# Tuning a minibinder against an MPN domain protein

The starting design is an 87-residue helical minibinder that rests its third helix against an MPN domain-containing protein from Enterococcaceae. All structures and binding effects here are computed rather than measured, so they could be mistaken.

Target sequence: MKKNEPQKRVNVVSLQLVKESSLLYGPRRITNTRLAYELFAPYLKEKDREHLYVVGLNTKKEPTFLNLTSIGTINQAIAVPRDILKPAILANSTSIIVAHCHPSGDTAASYADISFSENLRKACKLLQIDLVDHLIIGCSTDKYSSLKEQGYLKSED

Starting binder: QSIPEILERVFDPEEMEVVGELLEEFRRLGVEPGTPEYRERFSKTIRAAFAVVEMERGQRSGGALSEETLREYEEVLEEVIEANARQ

Predicted structure:
């Protein structure tokens, strides 16, 4: 194979809303942590690497989009901010929830997870969008944790 | 002063690529200029550029977004909105 130039990574900015599909989902409104978990769980089960998903919500807490934003670790520039924030703007979302999975099944938040969530919350405030929660889901279990419930994510300033 | 010139006061050339991508996506929405919807969505598009750039800067440097930077963004946003309205 010829290697005259290094290959370049293309950001997922080619993502277009609804290009992948439309989804049927359970409860129409995502009003609590368990409902958020139930929305994410089918997409995060049996993963061998960390995945991060974002759901946007309208003012009625109804999903506006669901998108996979990264594969790998959350703190290694694999979570590309524009993959989280651009769909939220284009879908005219008023809030978002993010979730990622730990293949080990351990739902404890790392310092990197907490730092990422706080930075994302501040970016969302610039957008006038609320970051409602960040869930950590065990990819191989039915367990999850919520950074908001654990006090690691402010709900307001 | 043009909108790119105003934005270049806070963004470097690589970051302006992010701005350009967001503005192009906004343009594709086809919202009619001069309407309240246009003004609102344009404003949100510029805020999205600030938010994306700040998160990407934080990923590279580990630094946190300062209140001084937030104030600068609000001032630049107002300038860009006014420049856009003069079209």
């Amino acid at each position: 194979m010829k290697k005259n130039e290094p290959q370049k990574r293309v950001n997922v900015v080619s993502l277009q809303l609804v290009k992948e599909s439309s989804l049927l989902y359970g409860p129409r409104r995502i009003t609590n942590t368990r409902l958020a978990y139930e929305l994410f769980a089918p997409y995060l089960k049996e993963k061998d690497r960390e995945h991060l998903y974002v759901v946007g919500l309208n003012t009625k807490k109804e999903p506006t989009f669901l998108n996979l934003t990264s594969i790998g670790t959350i703190n290694q520039a694999i979570a590309v901010p524009r993959d989280i924030l651009k769909p939220a703007i284009l879908a005219n979302s008023t809030s978002i929830i993010v979730a990622h999975c730990h293949p080990s099944g351990d739902t404890a938040a790392s310092y990197a997870d907490i730092s990422f969530s706080e930075n994302l919350r501040k970016a969302c405030k610039l957008l006038q969008i609320d970051l409602v929660d960040h869930l950590i889901i065990g990819c191989s279990t039915d367990k999850y944790s919520s950074l908001k419930e654990q006090g690691y994510l402010k709900s307001e300033d | 002063q043009s909108i790119p010139e105003i934005l270049e006061r806070v963004f470097d050339p690589e970051e302006m690529e992010v701005v350009g991508e967001l503005l192009e996506e906004f343009r594709r929405l086809g919202v009619e200029p001069g309407t309240p919807e246009y003004r609102e969505r344009f404003s949100k598009t510029i805020r999205a550029a600030f938010a994306v750039v700040e998160m990407e800067r934080g990923q590279r440097s580990g630094g946190a977004l300062s209140e001084e930077t937030l104030r600068e963004y609000e001032e630049v946003l107002e300038e860009v909105i006014e420049a856009n309205a003069r079209q």

Along binder helix 3, Ala48, Ala51, Val52 and Met55 meet a largely hydrophobic target surface that includes Pro81, Leu85, Ile89, Ala123 and Leu127. On helix 2, binder Glu21 and Glu25 form salt bridges with target Arg82 and Lys86, while binder Leu65 and Leu70 lean on target Leu126. Every mutation below is made in the best binder so far, the incumbent.

1. What happens to binding with p.Ala51Trp? It likely drops sharply. Binder Ala51 nestles against target Ala123, Leu126 and Leu127, but the mutant cannot be placed reliably. The bulky indole probably needs more room than this patch offers, and the starting design stays.

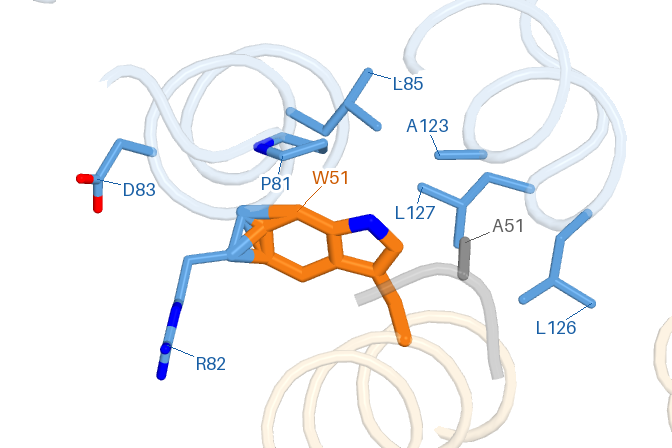
The p.Ala51Trp site, with the old side chain gray, the new one orange and target residues, including Ala123, Leu126 and Leu127, blue. Dashes in these pictures mark polar contacts in a single prediction; the text counts only contacts that most of the models share.

2. Does a mutant with p.Glu21Asn, p.Ala48Leu and p.Gly63Glu retain, exceed or fall short of the incumbent's binding? It is predicted to exceed it by far. Binder Ala48 touches target Ile89, whereas the longer Leu48 reaches target Leu85 and Lys86. Binder Asn21 gives up the salt bridge to target Arg82, and loop position 63 makes no lasting contact either way. The binder shifts, its Lys44 now hydrogen bonding to target Asn92. Fuller hydrophobic packing may explain the gain, but no mutation can be credited alone. All three carry forward.

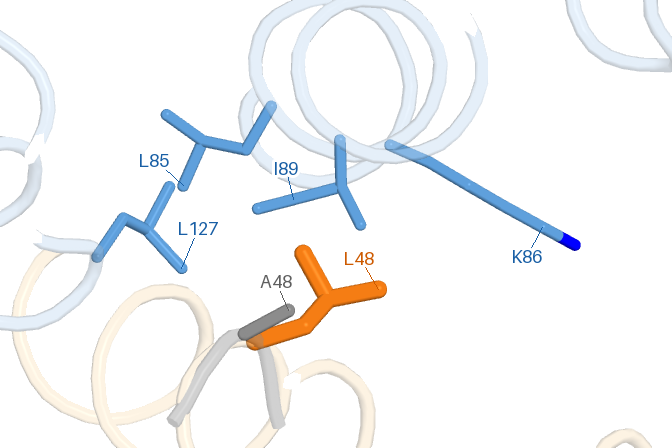
The p.Ala48Leu site with target Leu85, Lys86, Ile89 and Leu127.

3. Do p.Lys44Arg, p.Gln59Glu and p.Leu70Val together enhance affinity over the new incumbent? No, predicted affinity is greatly diminished. Binder Arg44 keeps lysine's contacts with target Ile89 and Asn92, but position 59 moves from target Pro81 to Ala77. Binder Leu70 lies against target Lys125 and Leu126, while the shorter valine only grazes the latter. That lost packing may contribute.

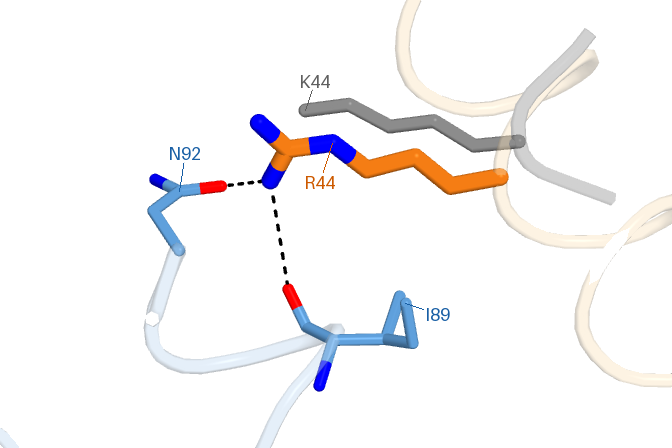
The p.Lys44Arg site with target Ile89 and Asn92.

4. Would you expect p.Ala51Thr, p.Met55Asn and p.Leu65Trp to help the binder engage? No, they are predicted to hinder it severely, leaving no dependable pose. Binder Met55 sits among target Pro81, Leu85, Phe116, Leu120 and Ala123, a greasy pocket that probably suits a short, polar asparagine poorly. Added bulk at binder positions 51 and 65 could also matter.

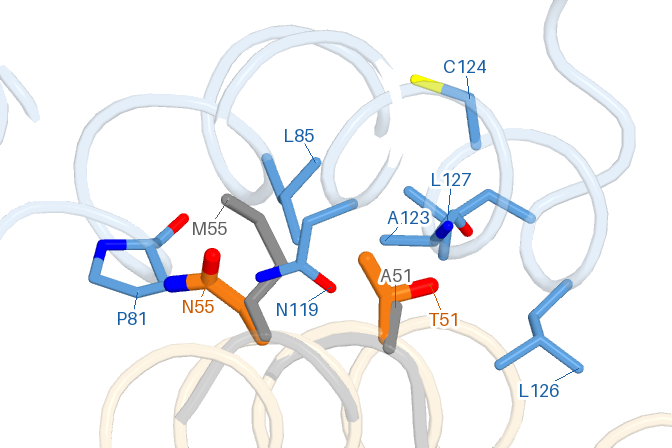
The p.Met55Asn and p.Ala51Thr sites, overlaid on the incumbent's pose, with target Pro81, Leu85, Ala123 and Leu127.

5. Would p.Leu22Phe, p.Glu32Pro and p.Gly58Gln be a gain or a loss for binding? A large predicted loss. In the incumbent, Leu22 brushes target Arg82, Gly58 brushes target Asn119, and loop residue Glu32 has no regular partner. The mutant has no convincing placement, and these sparse contacts do not explain why.

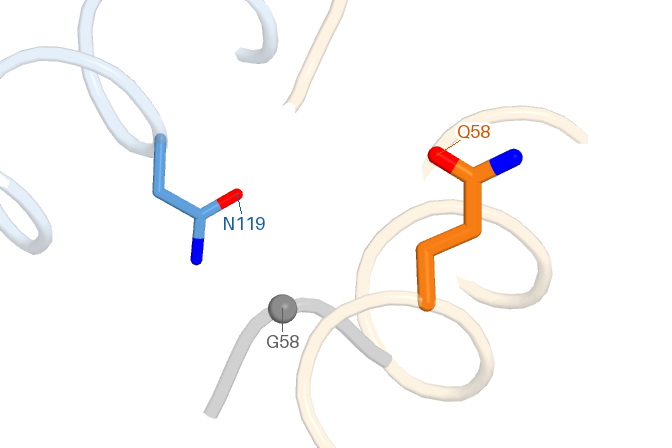
The p.Gly58Gln site, overlaid on the incumbent's pose, with target Asn119.

6. What happens to binding with p.Gly58Tyr? It likely falls steeply. Where glycine hardly reaches the target, tyrosine touches target Asn119 and hydrogen bonds to Ser115. However, the pose shifts, separating binder Glu54 from target Leu126 and binder Met55 from target Leu85. The ring seems to make its contacts at its neighbors' expense.

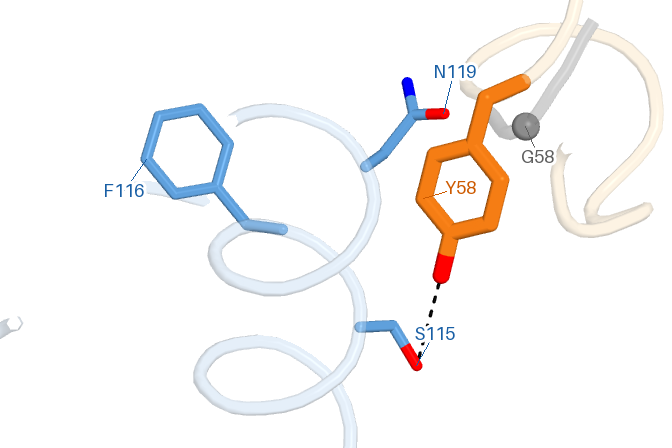
The p.Gly58Tyr site with target Ser115, Phe116 and Asn119.

7. Does p.Arg47Tyr retain, exceed or fall short of the incumbent's binding? It is predicted to fall short. On helix 3, binder Arg47 hydrogen bonds to the backbone of target Leu126 and lies along Leu127 and Gln128. Tyrosine loses that bond and only skims the surface, suggesting that a rigid ring cannot match arginine's flexible reach.

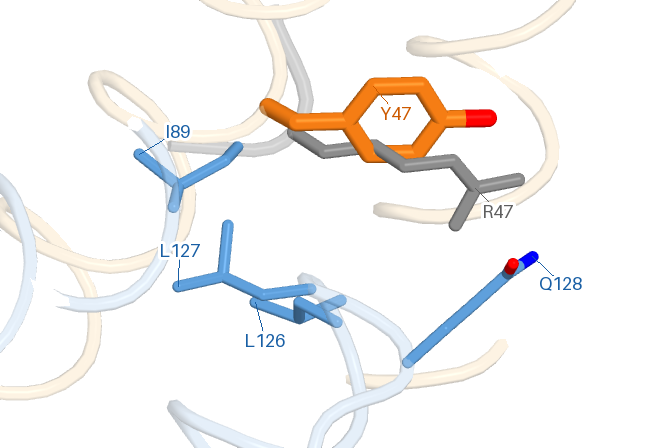
The p.Arg47Tyr site with target Ile89, Leu126, Leu127 and Gln128.

8. Does the p.Gly58His mutant show enhanced affinity? No, its computed affinity is much diminished, and no reliable pose emerges. Like tyrosine, histidine may crowd the spot where binder helix 3 passes target Asn119.

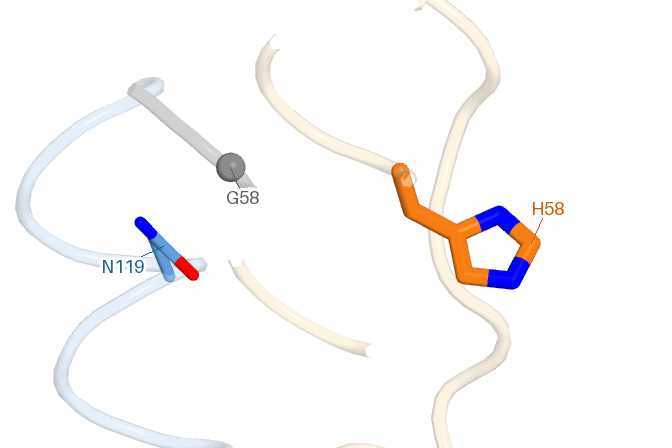
The p.Gly58His site, overlaid on the incumbent's pose, with target Asn119.

9. Would you expect p.Leu70Asn to help engagement? No, it is expected to hinder it badly. From helix 4, binder Leu70 covers target Lys125 and Leu126, and with asparagine the binder finds no clear seat. A small amide is presumably a poor partner for the hydrocarbon parts of those side chains.

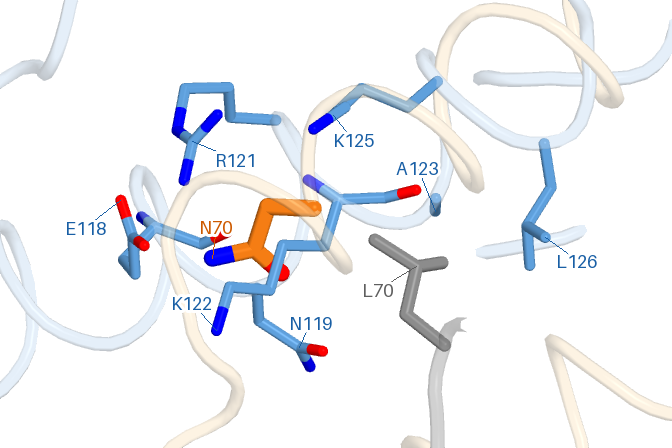
The p.Leu70Asn site, overlaid on the incumbent's pose, with target Lys122, Lys125 and Leu126.

10. Would p.Val52Ala, p.Gly58Ile and p.Leu65Asp be a gain or a loss? A heavy loss in predicted binding, with no trustworthy pose. The mutations shorten binder Val52, which rests on target Arg82, add bulk near target Asn119, and put a charge on a loop residue that has a backbone hydrogen bond with target Lys122. Their effects cannot be separated.

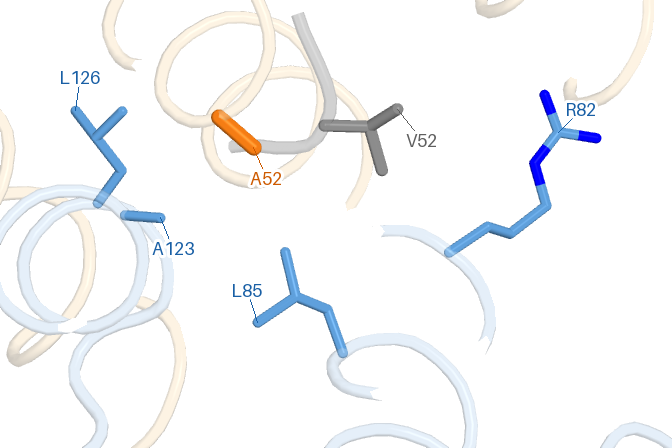
The p.Val52Ala site, overlaid on the incumbent's pose, with target Arg82 and Leu85.

11. What happens to binding with p.Leu22Gln, p.Arg47Trp and p.Ala51Asn? It likely goes far down, and the mutant's placement is uncertain. Binder Leu22 has little contact to lose. More plausible causes are removing the arginine that bonds to target Leu126 and pushing a polar amide toward target Ala123 and Leu127.

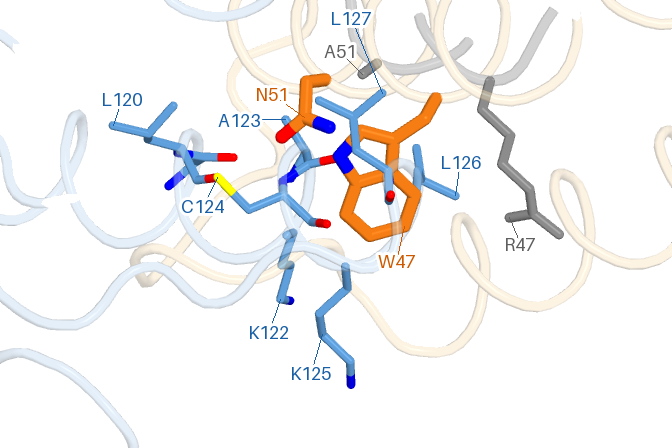
The p.Ala51Asn and p.Arg47Trp sites, overlaid on the incumbent's pose, with target Ala123, Leu126 and Leu127.

12. Does a mutant with p.Leu22Phe, p.Ala51Phe and p.Ala64Glu match, exceed or fall short of the incumbent? Its predicted binding falls far short. Binder Phe51 leaves target Ala123 for Arg82 and Leu85, while binder Phe22 finds no lasting partner. In the loop, binder Ala64 touches target Glu118, Asn119 and Lys122, but glutamate keeps only Asn119. The binder shifts, losing its Lys44 contacts and Glu25 salt bridge, perhaps because the ring at position 51 pries it out of place.

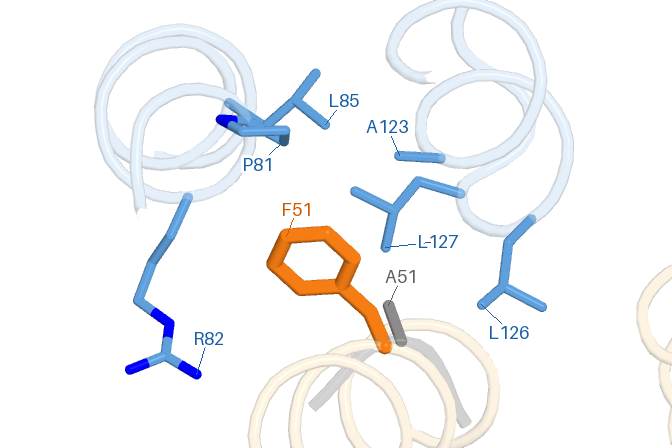
The p.Ala51Phe site, with the incumbent overlaid on the mutant's pose, beside target Arg82, Leu85, Ala123 and Leu127.

13. Do p.Arg47Leu, p.Leu65Tyr and p.Glu74Phe enhance affinity? No, modelled affinity is diminished. Binder Tyr65 adds packing against target Lys122 and Leu126, but binder Leu47 cannot make arginine's hydrogen bond, and position 74 on helix 4 loses its faint touch on target Leu126. The salt bridge from binder Glu67 to target Lys122 also goes. These losses apparently outweigh anything the tyrosine adds.

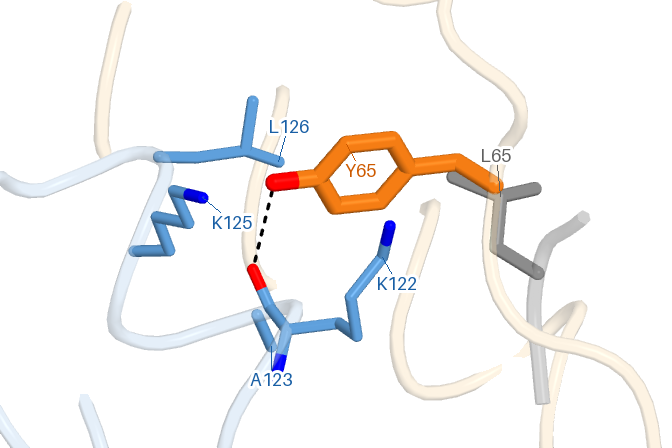
The p.Leu65Tyr site with target Lys122, Ala123, Lys125 and Leu126.

14. Would you expect p.Gly58Gln alone to help? No, it is predicted to hinder binding greatly, with no settled pose. This mutation could therefore account for mutant 5 by itself. Even a flexible polar side chain seems unwelcome beside target Asn119.

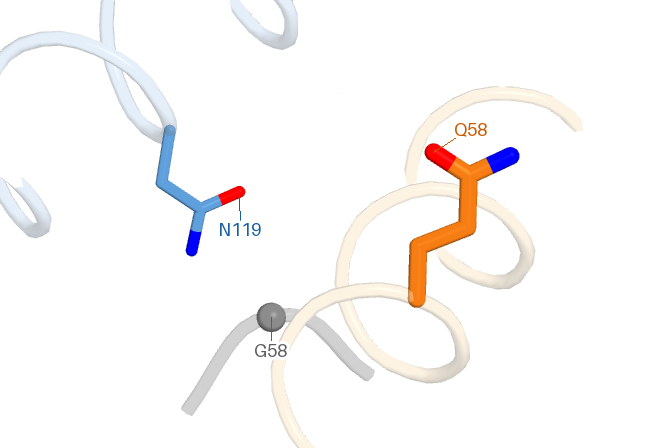
The lone p.Gly58Gln mutation, overlaid on the incumbent's pose, with target Asn119.

15. Would p.Met55Lys be a gain or a loss for binding? A large computed loss, with no credible placement. Lysine is long and flexible like methionine, but burying its charge among target Pro81, Phe116 and Leu120 is probably costly. That fits the asparagine in mutant 4, another polar replacement.

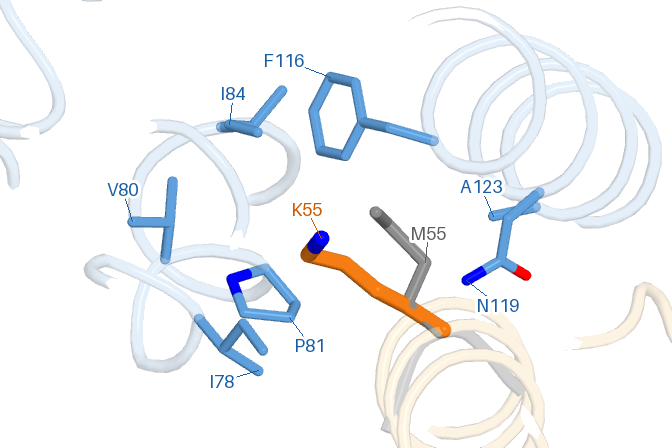
The p.Met55Lys site, overlaid on the incumbent's pose, with target Pro81, Phe116 and Ala123.

16. What happens to binding with p.Gly58Leu? It likely plunges, again without a reliable pose. Aromatic, polar and aliphatic replacements all fare poorly beside target Asn119, which points to a lack of space more than to any particular chemistry.

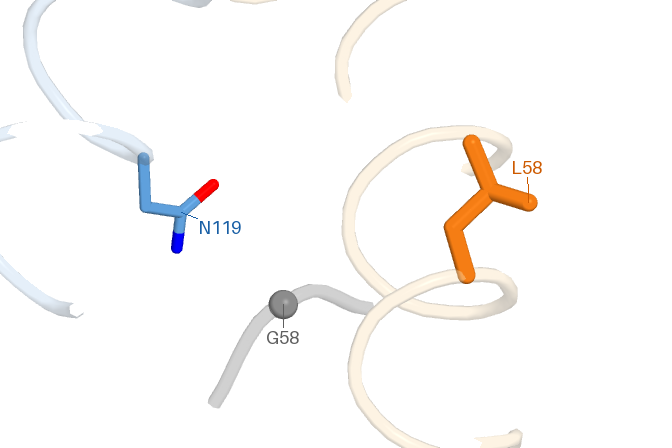
The p.Gly58Leu site, overlaid on the incumbent's pose, with target Asn119.

17. Does p.Glu54Phe retain, exceed or fall short of the incumbent's binding? It is predicted to exceed it. On helix 3, binder Glu54 touches only target Leu126, whereas phenylalanine spreads across target Asn119, Lys122, Ala123 and Leu126. Nearby backbone hydrogen bonds rearrange, with binder Glu63 and Leu65 gaining links to target Asn119. A nonpolar ring probably covers this helix face better than a carboxylate, and the mutation is kept.

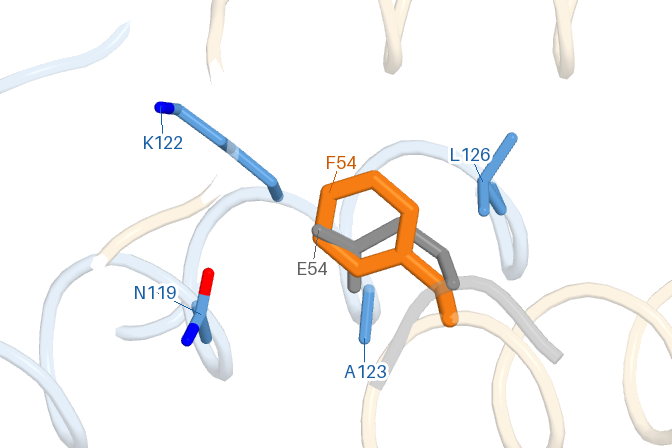
The p.Glu54Phe site with target Asn119, Lys122, Ala123 and Leu126.

The best design overall is mutant 17, which carries p.Glu21Asn, p.Ala48Leu, p.Glu54Phe and p.Gly63Glu. Its interface is modelled with confidence, and its predicted binding is far better than the starting design's.

Final binder: QSIPEILERVFDPEEMEVVGNLLEEFRRLGVEPGTPEYRERFSKTIRLAFAVVFMERGQRSGEALSEETLREYEEVLEEVIEANARQ

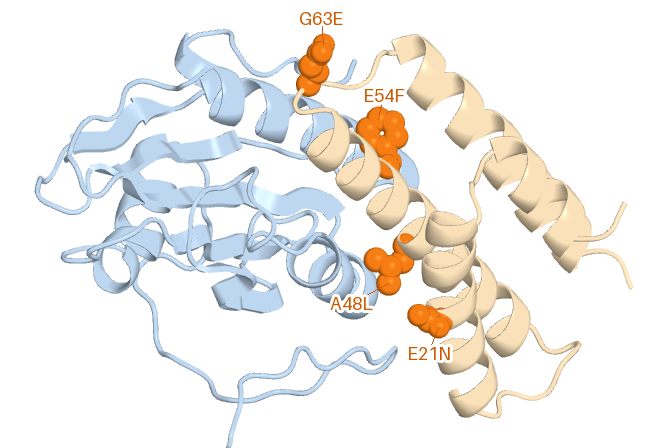
The final complex, with the target pale blue, the binder pale orange and side chains that differ from the start as orange spheres.

For this target, the predictions favor a hydrophobic stripe on binder helix 3: Met55 in the pocket around target Pro81 and Phe116, Phe54 across target Ala123 and Leu126, and probably Leu48, tested only in combination, against target Leu85. At the edges, they favor binder Arg47 bonding to the backbone of target Leu126, and binder Leu70 providing nonpolar cover for the same residue.

They also favor keeping binder Ala51 and Gly58 small, apparently so the helix can sit close. The changes to avoid are bulk at those two positions, polar or charged side chains at binder positions 55 and 70, and replacements that sacrifice the Arg47 hydrogen bond.